User: How does an antibody grip a helical surface where greasy side chains lie among charged glutamates and lysines? The target is a trigger factor C-terminal domain-containing protein from the Parcubacteria group.

Target: MEDVIATYVAELLTKAGIDALPEEFKKDYLQKLRAEVEQRLGIMALGELDEDGLKKFEQIMRENETPDQKMLLEFFNKEIPDFEAKVKKTLAQFSEEFLSSAAKLMDLKKAE

Starting antibody Fv: VH: EVQLVESGGGLVQPGGSLRLSCAASGFWFGFFSMNWVRQAPGKGLEWVANIDADGDDTYYVDSVRGRFTISRDNAKNSLYLQMNSLRAEDTAVYYCARFLGVIPDERGLGFAYWGQGTLVTVSS VL: DIQMTQSPSTLSASVGDRVTITCRASQSISNYLAWYQQKPRKAPKLLIYKASTLYSGVPSRFSGSGSGTEFTLTISSLQPDDFATYYCQQYNSFPYTFGGGTKVEIK

Folding the sequences together gives this model.
């Protein structure tokens, strides 16, 4: 199953210059950053659902112990007007915040 | 995993037409501009066309302007190249390609993702 | 249009050699330059972007330098996997343009 969030996170790490780190650290960073992105997207999506959409979401969560990403993205795309545009806006903001923080971290490492 | 899969190549006579397709997966297709790059047998790489993420702006190399049309269908995660008035010099492997980049980065950072290519042969 | 002139067109080298490939732009492209490696019947692979930034997974023996109009790709110690054709490409402005390629062959 293609994972669009994993792709986004991997490209973000590459742009930040963090991909030069040892593989075990990159895996840990990718996992943590993925979780932050999923949380940010989840908060946005739940905030955009109307009352009927929230009822449907609660039913999906009740019927599925661990709904996969594709199921949730398809649901949100169906139930949220202009969902892809809202995803794009959320990820653009996340990218700016992350890259700013990463630049400060890389400057601190150079100053050691 | 980003995947780009081209199709629609084949043998065609000069003056003929072909439509190439590129199926995209593993990323939000509608967030990124897309490109066609070609390579004639035994020759170098040549960028052919670009279309922005929304499909509003298109750009072409001079040798194909007026004959080729790049388009996209974001609902189908698909990129197209309509090639009309084909000439022998259009014979090439055609690649679908995407820049490395993160939104909102418009410029990109080099072509990180390529399809396997599809061969177009224009011959009598 | 920005023309990219790449030299040499062919280079014979042995494993362990230091290899340098040059690329000249007909006008300034700042650092909007990428390097690609291509093997027969395969799509190109991105090696370097922004003139000097190594793409993820590319061995550290590859390096890039330059800005403006003159750029180099260096392989510090040639390995068997490095026999391939190399292209530079500007992405400063449309139309994007590639150099003519450098084929690195076994001596």
């Amino acid at each position: 199953m293609e994972d669009v969030i994993a792709t986004y996170v991997a490209e973000l790490l590459t742009k930040a210059g963090i991909d030069a780190l040892p593989e075990e650290f990159k895996k840990d960073y990718l996992q943590k950053l993925r979780a932050e992105v999923e949380q940010r997207l989840g908060i946005m999506a739940l905030g955009e659902l109307d009352e009927d959409g929230l009822k449907k979401f609660e039913q999906i969560m009740r019927e599925n112990e661990t709904p996969d990403q594709k199921m949730l993205l398809e649901f949100f795309n169906k139930e949220i007007p202009d969902f892809e545009a809202k995803v794009k806006k959320t990820l653009a903001q996340f990218s700016e915040e992350f890259l700013s923080s990463a630049a400060k971290l890389m400057d601190l490492k150079k100053a050691e | 995993e980003v995947q780009l899969v081209e199709s629609g190549g084949g043998l065609v006579q000069p003056g003929g037409s072909l439509r190439l397709s590129c199926a995209a997966s593993g990323f939000w297709f509608g967030f990124f501009s897309m490109n066609w790059v070609r390579q004639a047998p035994g020759k170098g790489l040549e960028w052919v066309a670009n279309i922005d993420a929304d499909g509003d702006d298109t750009y072409y190399v001079d040798s194909v302007r007026g004959r080729f049309t790049i388009s996209r269908d974001n609902a189908k995660n698909s990129l197209y190249l309509q090639m009309n008035s084909l000439r022998a010099e259009d014979t090439a492997v055609y690649y679908c390609a995407r820049f490395l980049g993160v939104i909102p980065d418009e410029r990109g950072l080099g072509f990180a993702y390529w399809g396997q290519g599809t061969l177009v042969t224009v011959s009598s | 249009d920005i023309q990219m002139t790449q030299s040499p067109s062919t280079l014979s080298a042995s494993v362990g050699d230091r290899v340098t490939i040059t690329c000249r732009a007909s006008q300034s492209i700042s650092n909007y330059l990428a390097w690609y490696q291509q093997k027969p019947r395969k799509a190109p692979k991105l090696l370097i972007y922004k003139a000097s930034t190594l793409y993820s997974g590319v061995p550290s023996r590859f390096s890039g330098s330059g800005s403006g109009t003159e750029f180099t790709l260096t392989i510090s110690s040639l390995q068997p996997d490095d026999f391939a054709t190399y292209y530079c490409q500007q992405y400063n402005s449309f139309p994007y343009t590639f150099g003519g390629g450098t084929k690195v062959e076994i001596k």

Reply: It has to cover the hydrocarbon while giving buried charges a partner. Every structure and binding effect here is a computed prediction, not a measurement. Numbering is sequential along each chain; antibody residues are marked heavy or light, and the rest are the target's.

User: The first step is heavy Ile103Leu. This CDR-H3 isoleucine packs against Lys88, Leu91 and Ala92, and its backbone hydrogen-bonds to Ser95. What happens?

Reply: Predicted binding is weaker, with no reliable pose. Leucine is equally greasy but branches differently, so shape probably matters here.

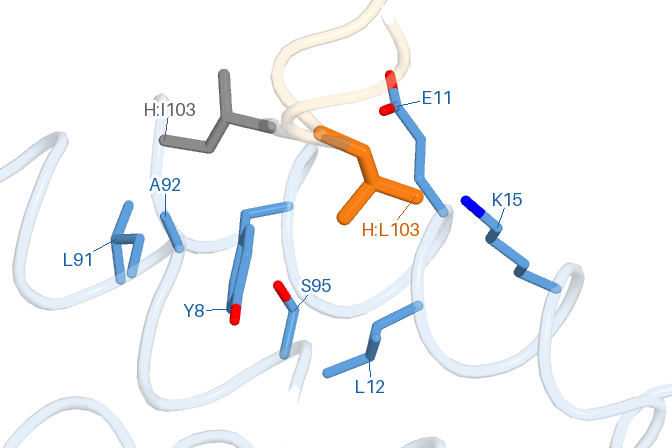
Heavy Ile103Leu near Leu91, Ala92 and Ser95, with the old side chain gray, the new orange and target residues blue. Here and below, any dashes link polar atoms that lie close in one sampled model; only those that persist from model to model count as bonds in the text.

User: And heavy Ile103Leu with heavy Gly26Asn, in CDR-H1, where the backbone hydrogen-bonds to Thr7?

Reply: The pair comes out far behind the start in the prediction. Asparagine seems to add to the cost in this combination, though no dependable structure shows how.

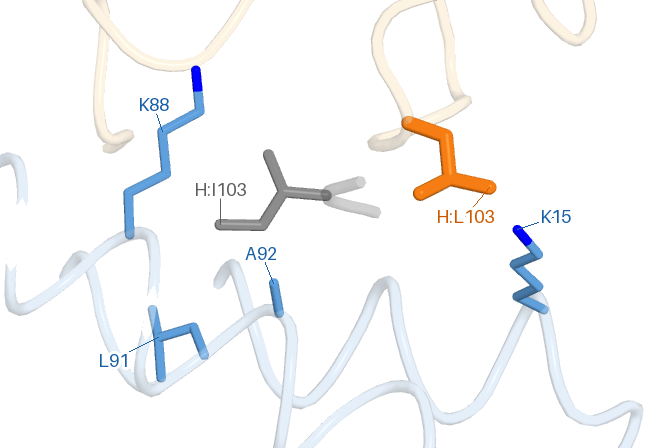
Heavy Ile103Leu overlaid on the earlier pose, near Lys88, Leu91 and Ala92.

User: What about heavy Gly30Ser, at a CDR-H1 position with no steady contact?

Reply: Predicted binding is essentially unchanged, so the start remains the current lead. Serine hydrogen-bonds to Glu84 and, through its backbone, Lys88. But the pose shifts: contacts with Glu2 form, while heavy Trp28 leaves Ile5 and Leu91 and heavy Gly26 releases Thr7. Gains and losses may cancel.

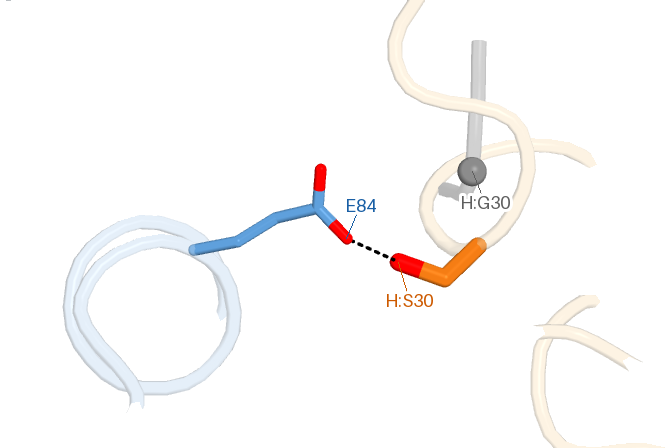
Heavy Gly30Ser beside Glu84.

User: Suppose heavy Gly26Asn and Gly30Ser join heavy Leu109Val, whose CDR-H3 leucine rests on Lys15?

Reply: That is predicted to weaken binding sharply. Valine might not reach the lysine, but the placement is uncertain and the mutations cannot be separated.

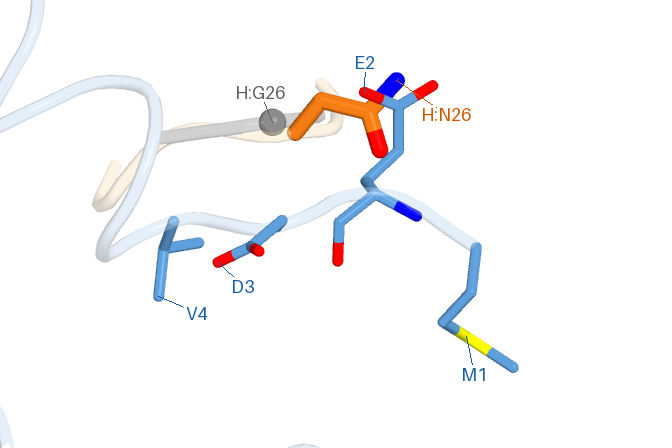
Heavy Gly26Asn overlaid on the earlier pose, near Glu2, Asp3 and Val4.

User: And heavy Gly26Val alone, at the Thr7 contact?

Reply: It underperforms badly in silico, yielding no trustworthy pose. A side chain branching so close to the backbone may strain this loop.

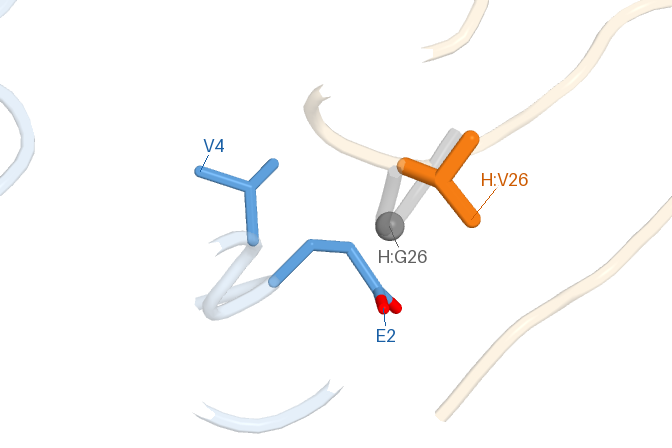
Heavy Gly26Val overlaid on the earlier pose, near Glu2 and Val4.

User: How about heavy Gly26Asn, Ile103Leu and Leu109Val, altering the contacts with Thr7, the Leu91 patch and Lys15?

Reply: Predicted binding is much weaker, and the complex is unresolved. The leucine substitution, unfavorable alone, plausibly contributes.

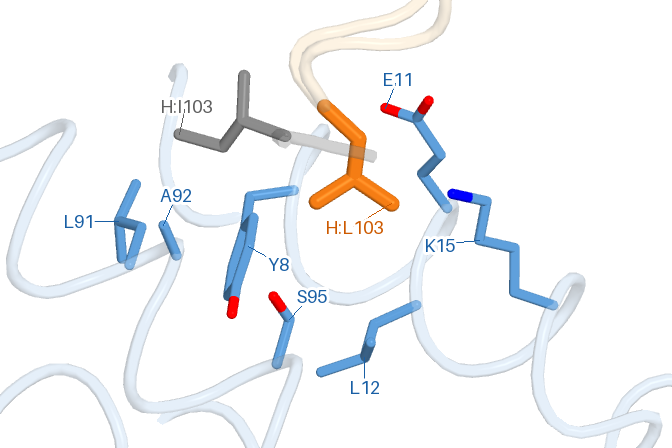
Heavy Ile103Leu amid Tyr8, Leu91, Ala92 and Ser95.

User: Next come heavy Gly26Asp, Phe31Trp and Asp105Leu. Besides the Thr7 bond, these involve CDR-H1 phenylalanine packing on Glu84, Val87 and Lys88, and a CDR-H3 salt bridge to Lys15.

Reply: Together they are predicted to diminish binding greatly, leaving no credible pose. Leucine cannot form the salt bridge and tryptophan may crowd the helix, but neither is tested alone.

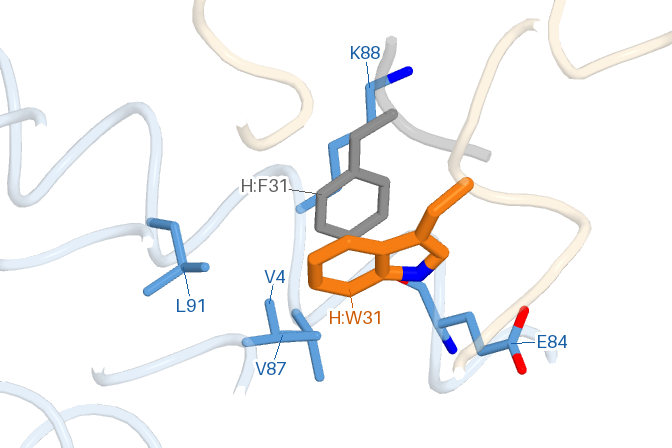
Heavy Phe31Trp near Glu84, Val87 and Lys88.

User: What of heavy Phe31Tyr, Arg98Ala and Tyr113Trp? The phenylalanine lies against Val87; in CDR-H3, the arginine forms a salt bridge with Glu11, which the tyrosine hydrogen-bonds to and packs against.

Reply: This variant falls far behind in the prediction. Its geometry is uncertain, but changing two polar partners could leave Glu11's charge unsatisfied.

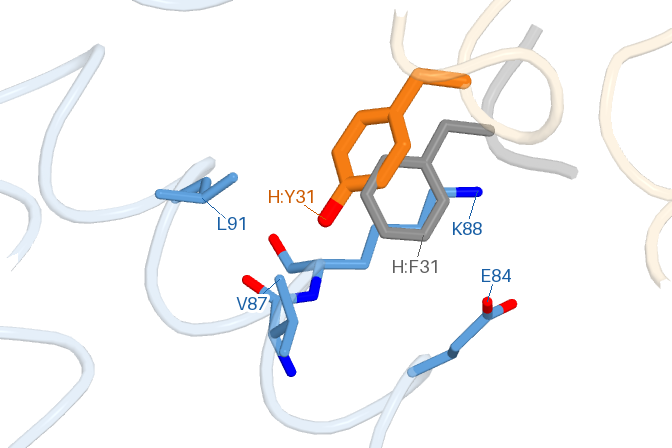
Heavy Phe31Tyr overlaid on the earlier pose, near Glu84, Val87 and Lys88.

User: And heavy Leu109Arg, replacing the leucine against Lys15?

Reply: Predicted binding drops steeply, with no settled pose. Arginine puts positive charge near a lysine, so repulsion is a reasonable guess.

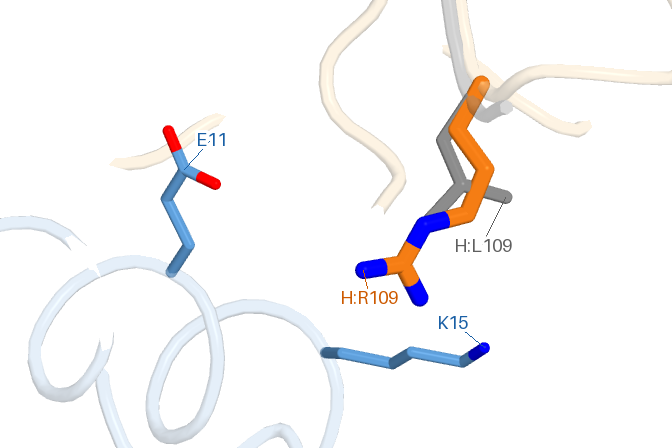
Heavy Leu109Arg overlaid on the earlier pose, near Glu11 and Lys15.

User: How does light Tyr55Arg fare? This CDR-L2 ring packs on Thr14.

Reply: In silico, it heavily underperforms the start and cannot be placed reliably. A flexible, charged chain probably substitutes poorly for the flat ring.

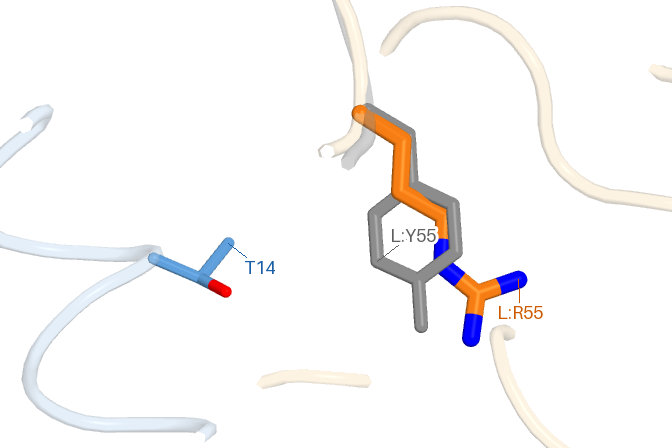
Light Tyr55Arg overlaid on the earlier pose, beside Thr14.

User: Consider heavy Gly26Asn, heavy Phe32Tyr and light Ser56Val. The glycine bonds to Thr7, the CDR-H1 phenylalanine grazes Glu11, and the CDR-L2 serine brushes Thr14 and Asp19.

Reply: The combination is predicted to strengthen binding and becomes the current lead. Heavy Asn26 keeps the backbone bond, heavy Tyr32 still only skims Glu11, and light Val56 packs on Asp19. That packing may help, though no mutation can be credited individually. Asparagine's effect apparently depends on its company.

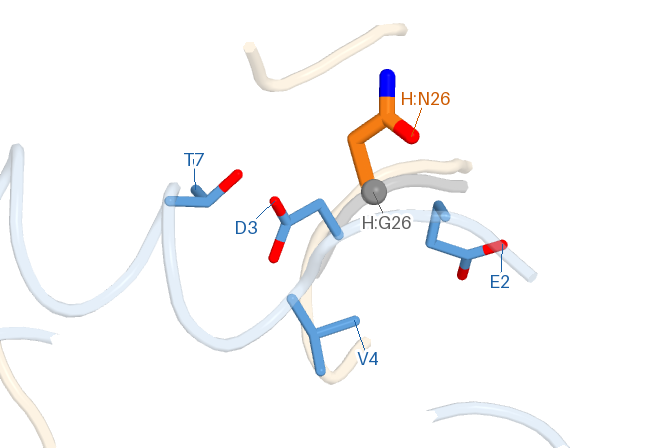
Heavy Gly26Asn near Glu2, Val4 and Thr7.

User: What does heavy Gly30Ser do on this background, where the glycine again lacks a steady contact?

Reply: It is predicted to boost binding and is carried forward. Serine hydrogen-bonds to Glu84, and heavy Trp28 gains packing on that glutamate. The hydroxyl likely pays off here because existing contacts survive.

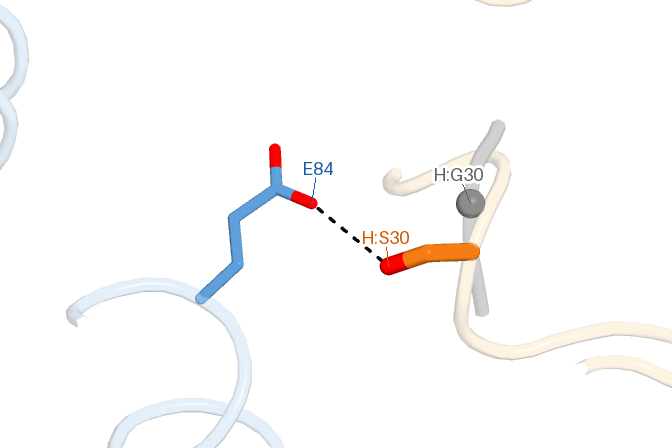
Heavy Gly30Ser beside Glu84.

User: And heavy Leu100Phe with Gly101Tyr, in CDR-H3? The leucine packs on Glu11 and Thr14; the glycine hardly reaches Glu11.

Reply: They come out ahead in the prediction, and both enter the current lead. Phenylalanine keeps those contacts and adds Lys15, on which heavy Asp105 now also packs. The tyrosine stays marginal. A broader ring covering the helix could explain the gain, but the two mutations are not isolated.

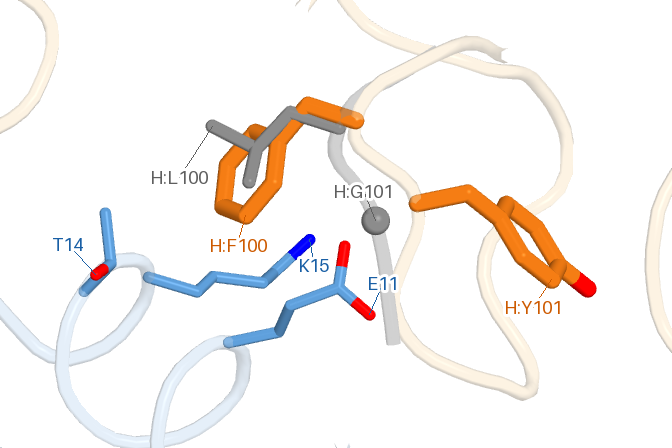
Heavy Leu100Phe and Gly101Tyr near Glu11, Thr14 and Lys15.

User: What about heavy Asn26Lys, Phe31Tyr and Tyr101Pro, at the Thr7 bond, the Val87 patch and the faint Glu11 contact?

Reply: Predicted binding is far weaker than the current lead's. Proline might distort CDR-H3, or the added hydroxyl might fit poorly; without a convincing pose, the cause stays open.

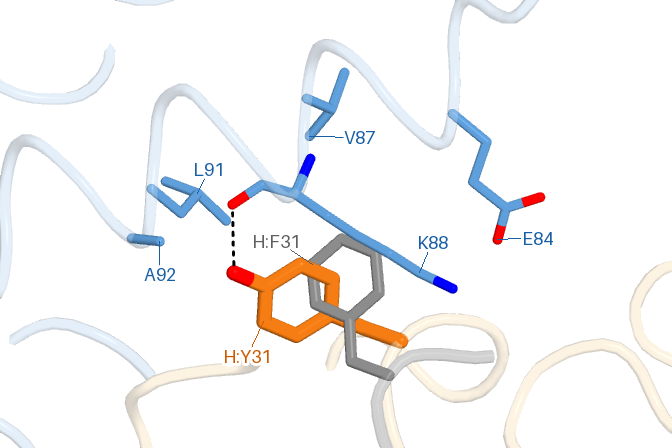
Heavy Phe31Tyr near Glu84, Val87 and Lys88.

User: Take heavy Phe27Arg, heavy Asp105Phe and light Val56Tyr. The CDR-H1 phenylalanine grazes Val4 and Thr7, the aspartate pairs with Lys15, and the valine now packs on Thr14 and Asp19.

Reply: These are predicted to weaken binding severely, and no clear arrangement emerges. Losing the salt bridge is one suspect, as with leucine there earlier.

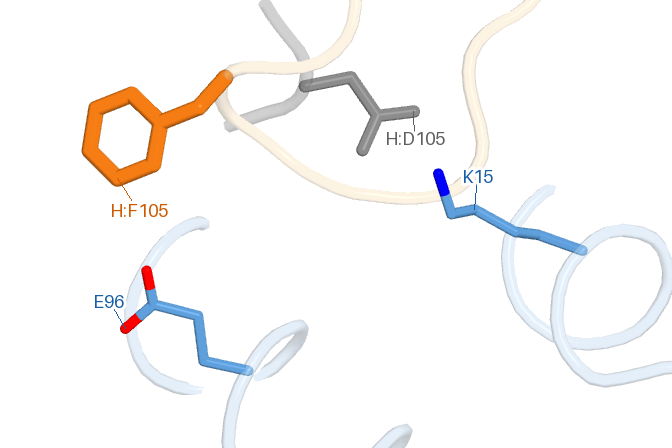
Heavy Asp105Phe overlaid on the earlier pose, near Lys15 and Glu96.

User: And heavy Phe31Tyr, Ile103Val and Pro104Leu? The first two positions contact the helix around Lys88, and the CDR-H3 proline rests on Ala92 and Glu96.

Reply: The trio ends far behind in the prediction, with its pose in doubt. Valine offers less packing surface and removing proline may loosen the loop, but their shares are unknown.

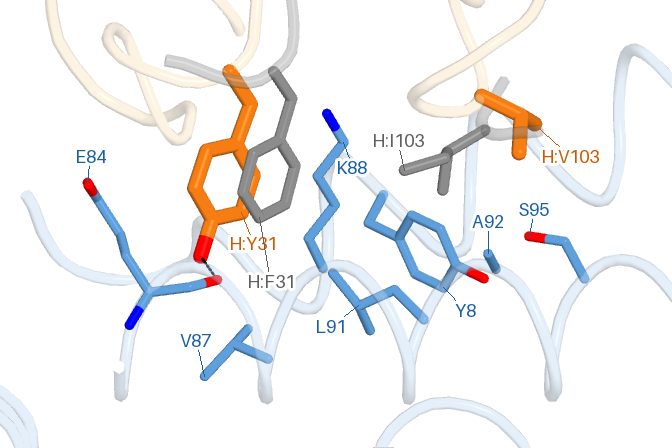
Heavy Phe31Tyr and Ile103Val near Val87, Lys88, Leu91 and Ala92.

User: Which design is best overall?

Reply: The one carrying heavy Gly26Asn, Gly30Ser, Phe32Tyr, Leu100Phe and Gly101Tyr with light Ser56Val. Its modelled interface is confident, and predicted binding is much stronger than at the start.

Final sequence: VH: EVQLVESGGGLVQPGGSLRLSCAASNFWFSFYSMNWVRQAPGKGLEWVANIDADGDDTYYVDSVRGRFTISRDNAKNSLYLQMNSLRAEDTAVYYCARFFYVIPDERGLGFAYWGQGTLVTVSS VL: DIQMTQSPSTLSASVGDRVTITCRASQSISNYLAWYQQKPRKAPKLLIYKASTLYVGVPSRFSGSGSGTEFTLTISSLQPDDFATYYCQQYNSFPYTFGGGTKVEIK

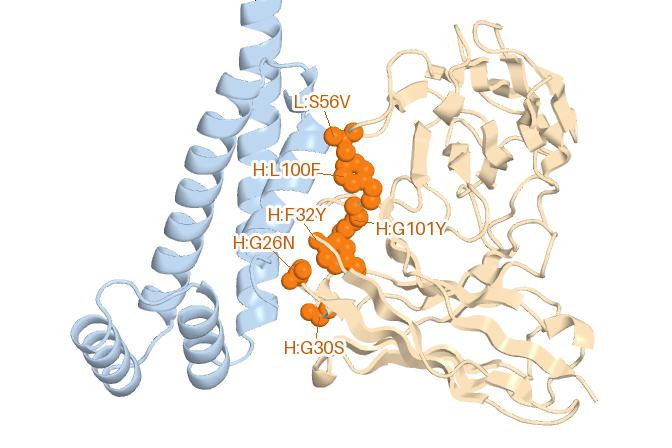
The whole final complex, with the target pale blue, the antibody pale orange and changed side chains as orange spheres.

User: So what does this target want?

Reply: The predictions favor hydrophobic packing with matched polar partners. Heavy Trp28, Phe31, Ile103 and Pro104 cover the helix from Glu84 to Glu96, while heavy Phe100 and Val102 cover Glu11 and Lys15. Positive heavy Arg98 and the hydroxyl of heavy Tyr113 satisfy Glu11, and negative heavy Asp105 pairs with Lys15. At the edges, heavy Ser30 offers Glu84 a hydroxyl, the heavy Asn26 backbone holds Thr7, and compact light Val56 packs on Thr14 and Asp19.

They disfavor valine at heavy 26, leucine at heavy 103, and arginine at heavy 109 or light 55, each tested alone. Enlarging heavy Phe31 or removing either salt bridge also looks risky, though that evidence comes only from combined mutations.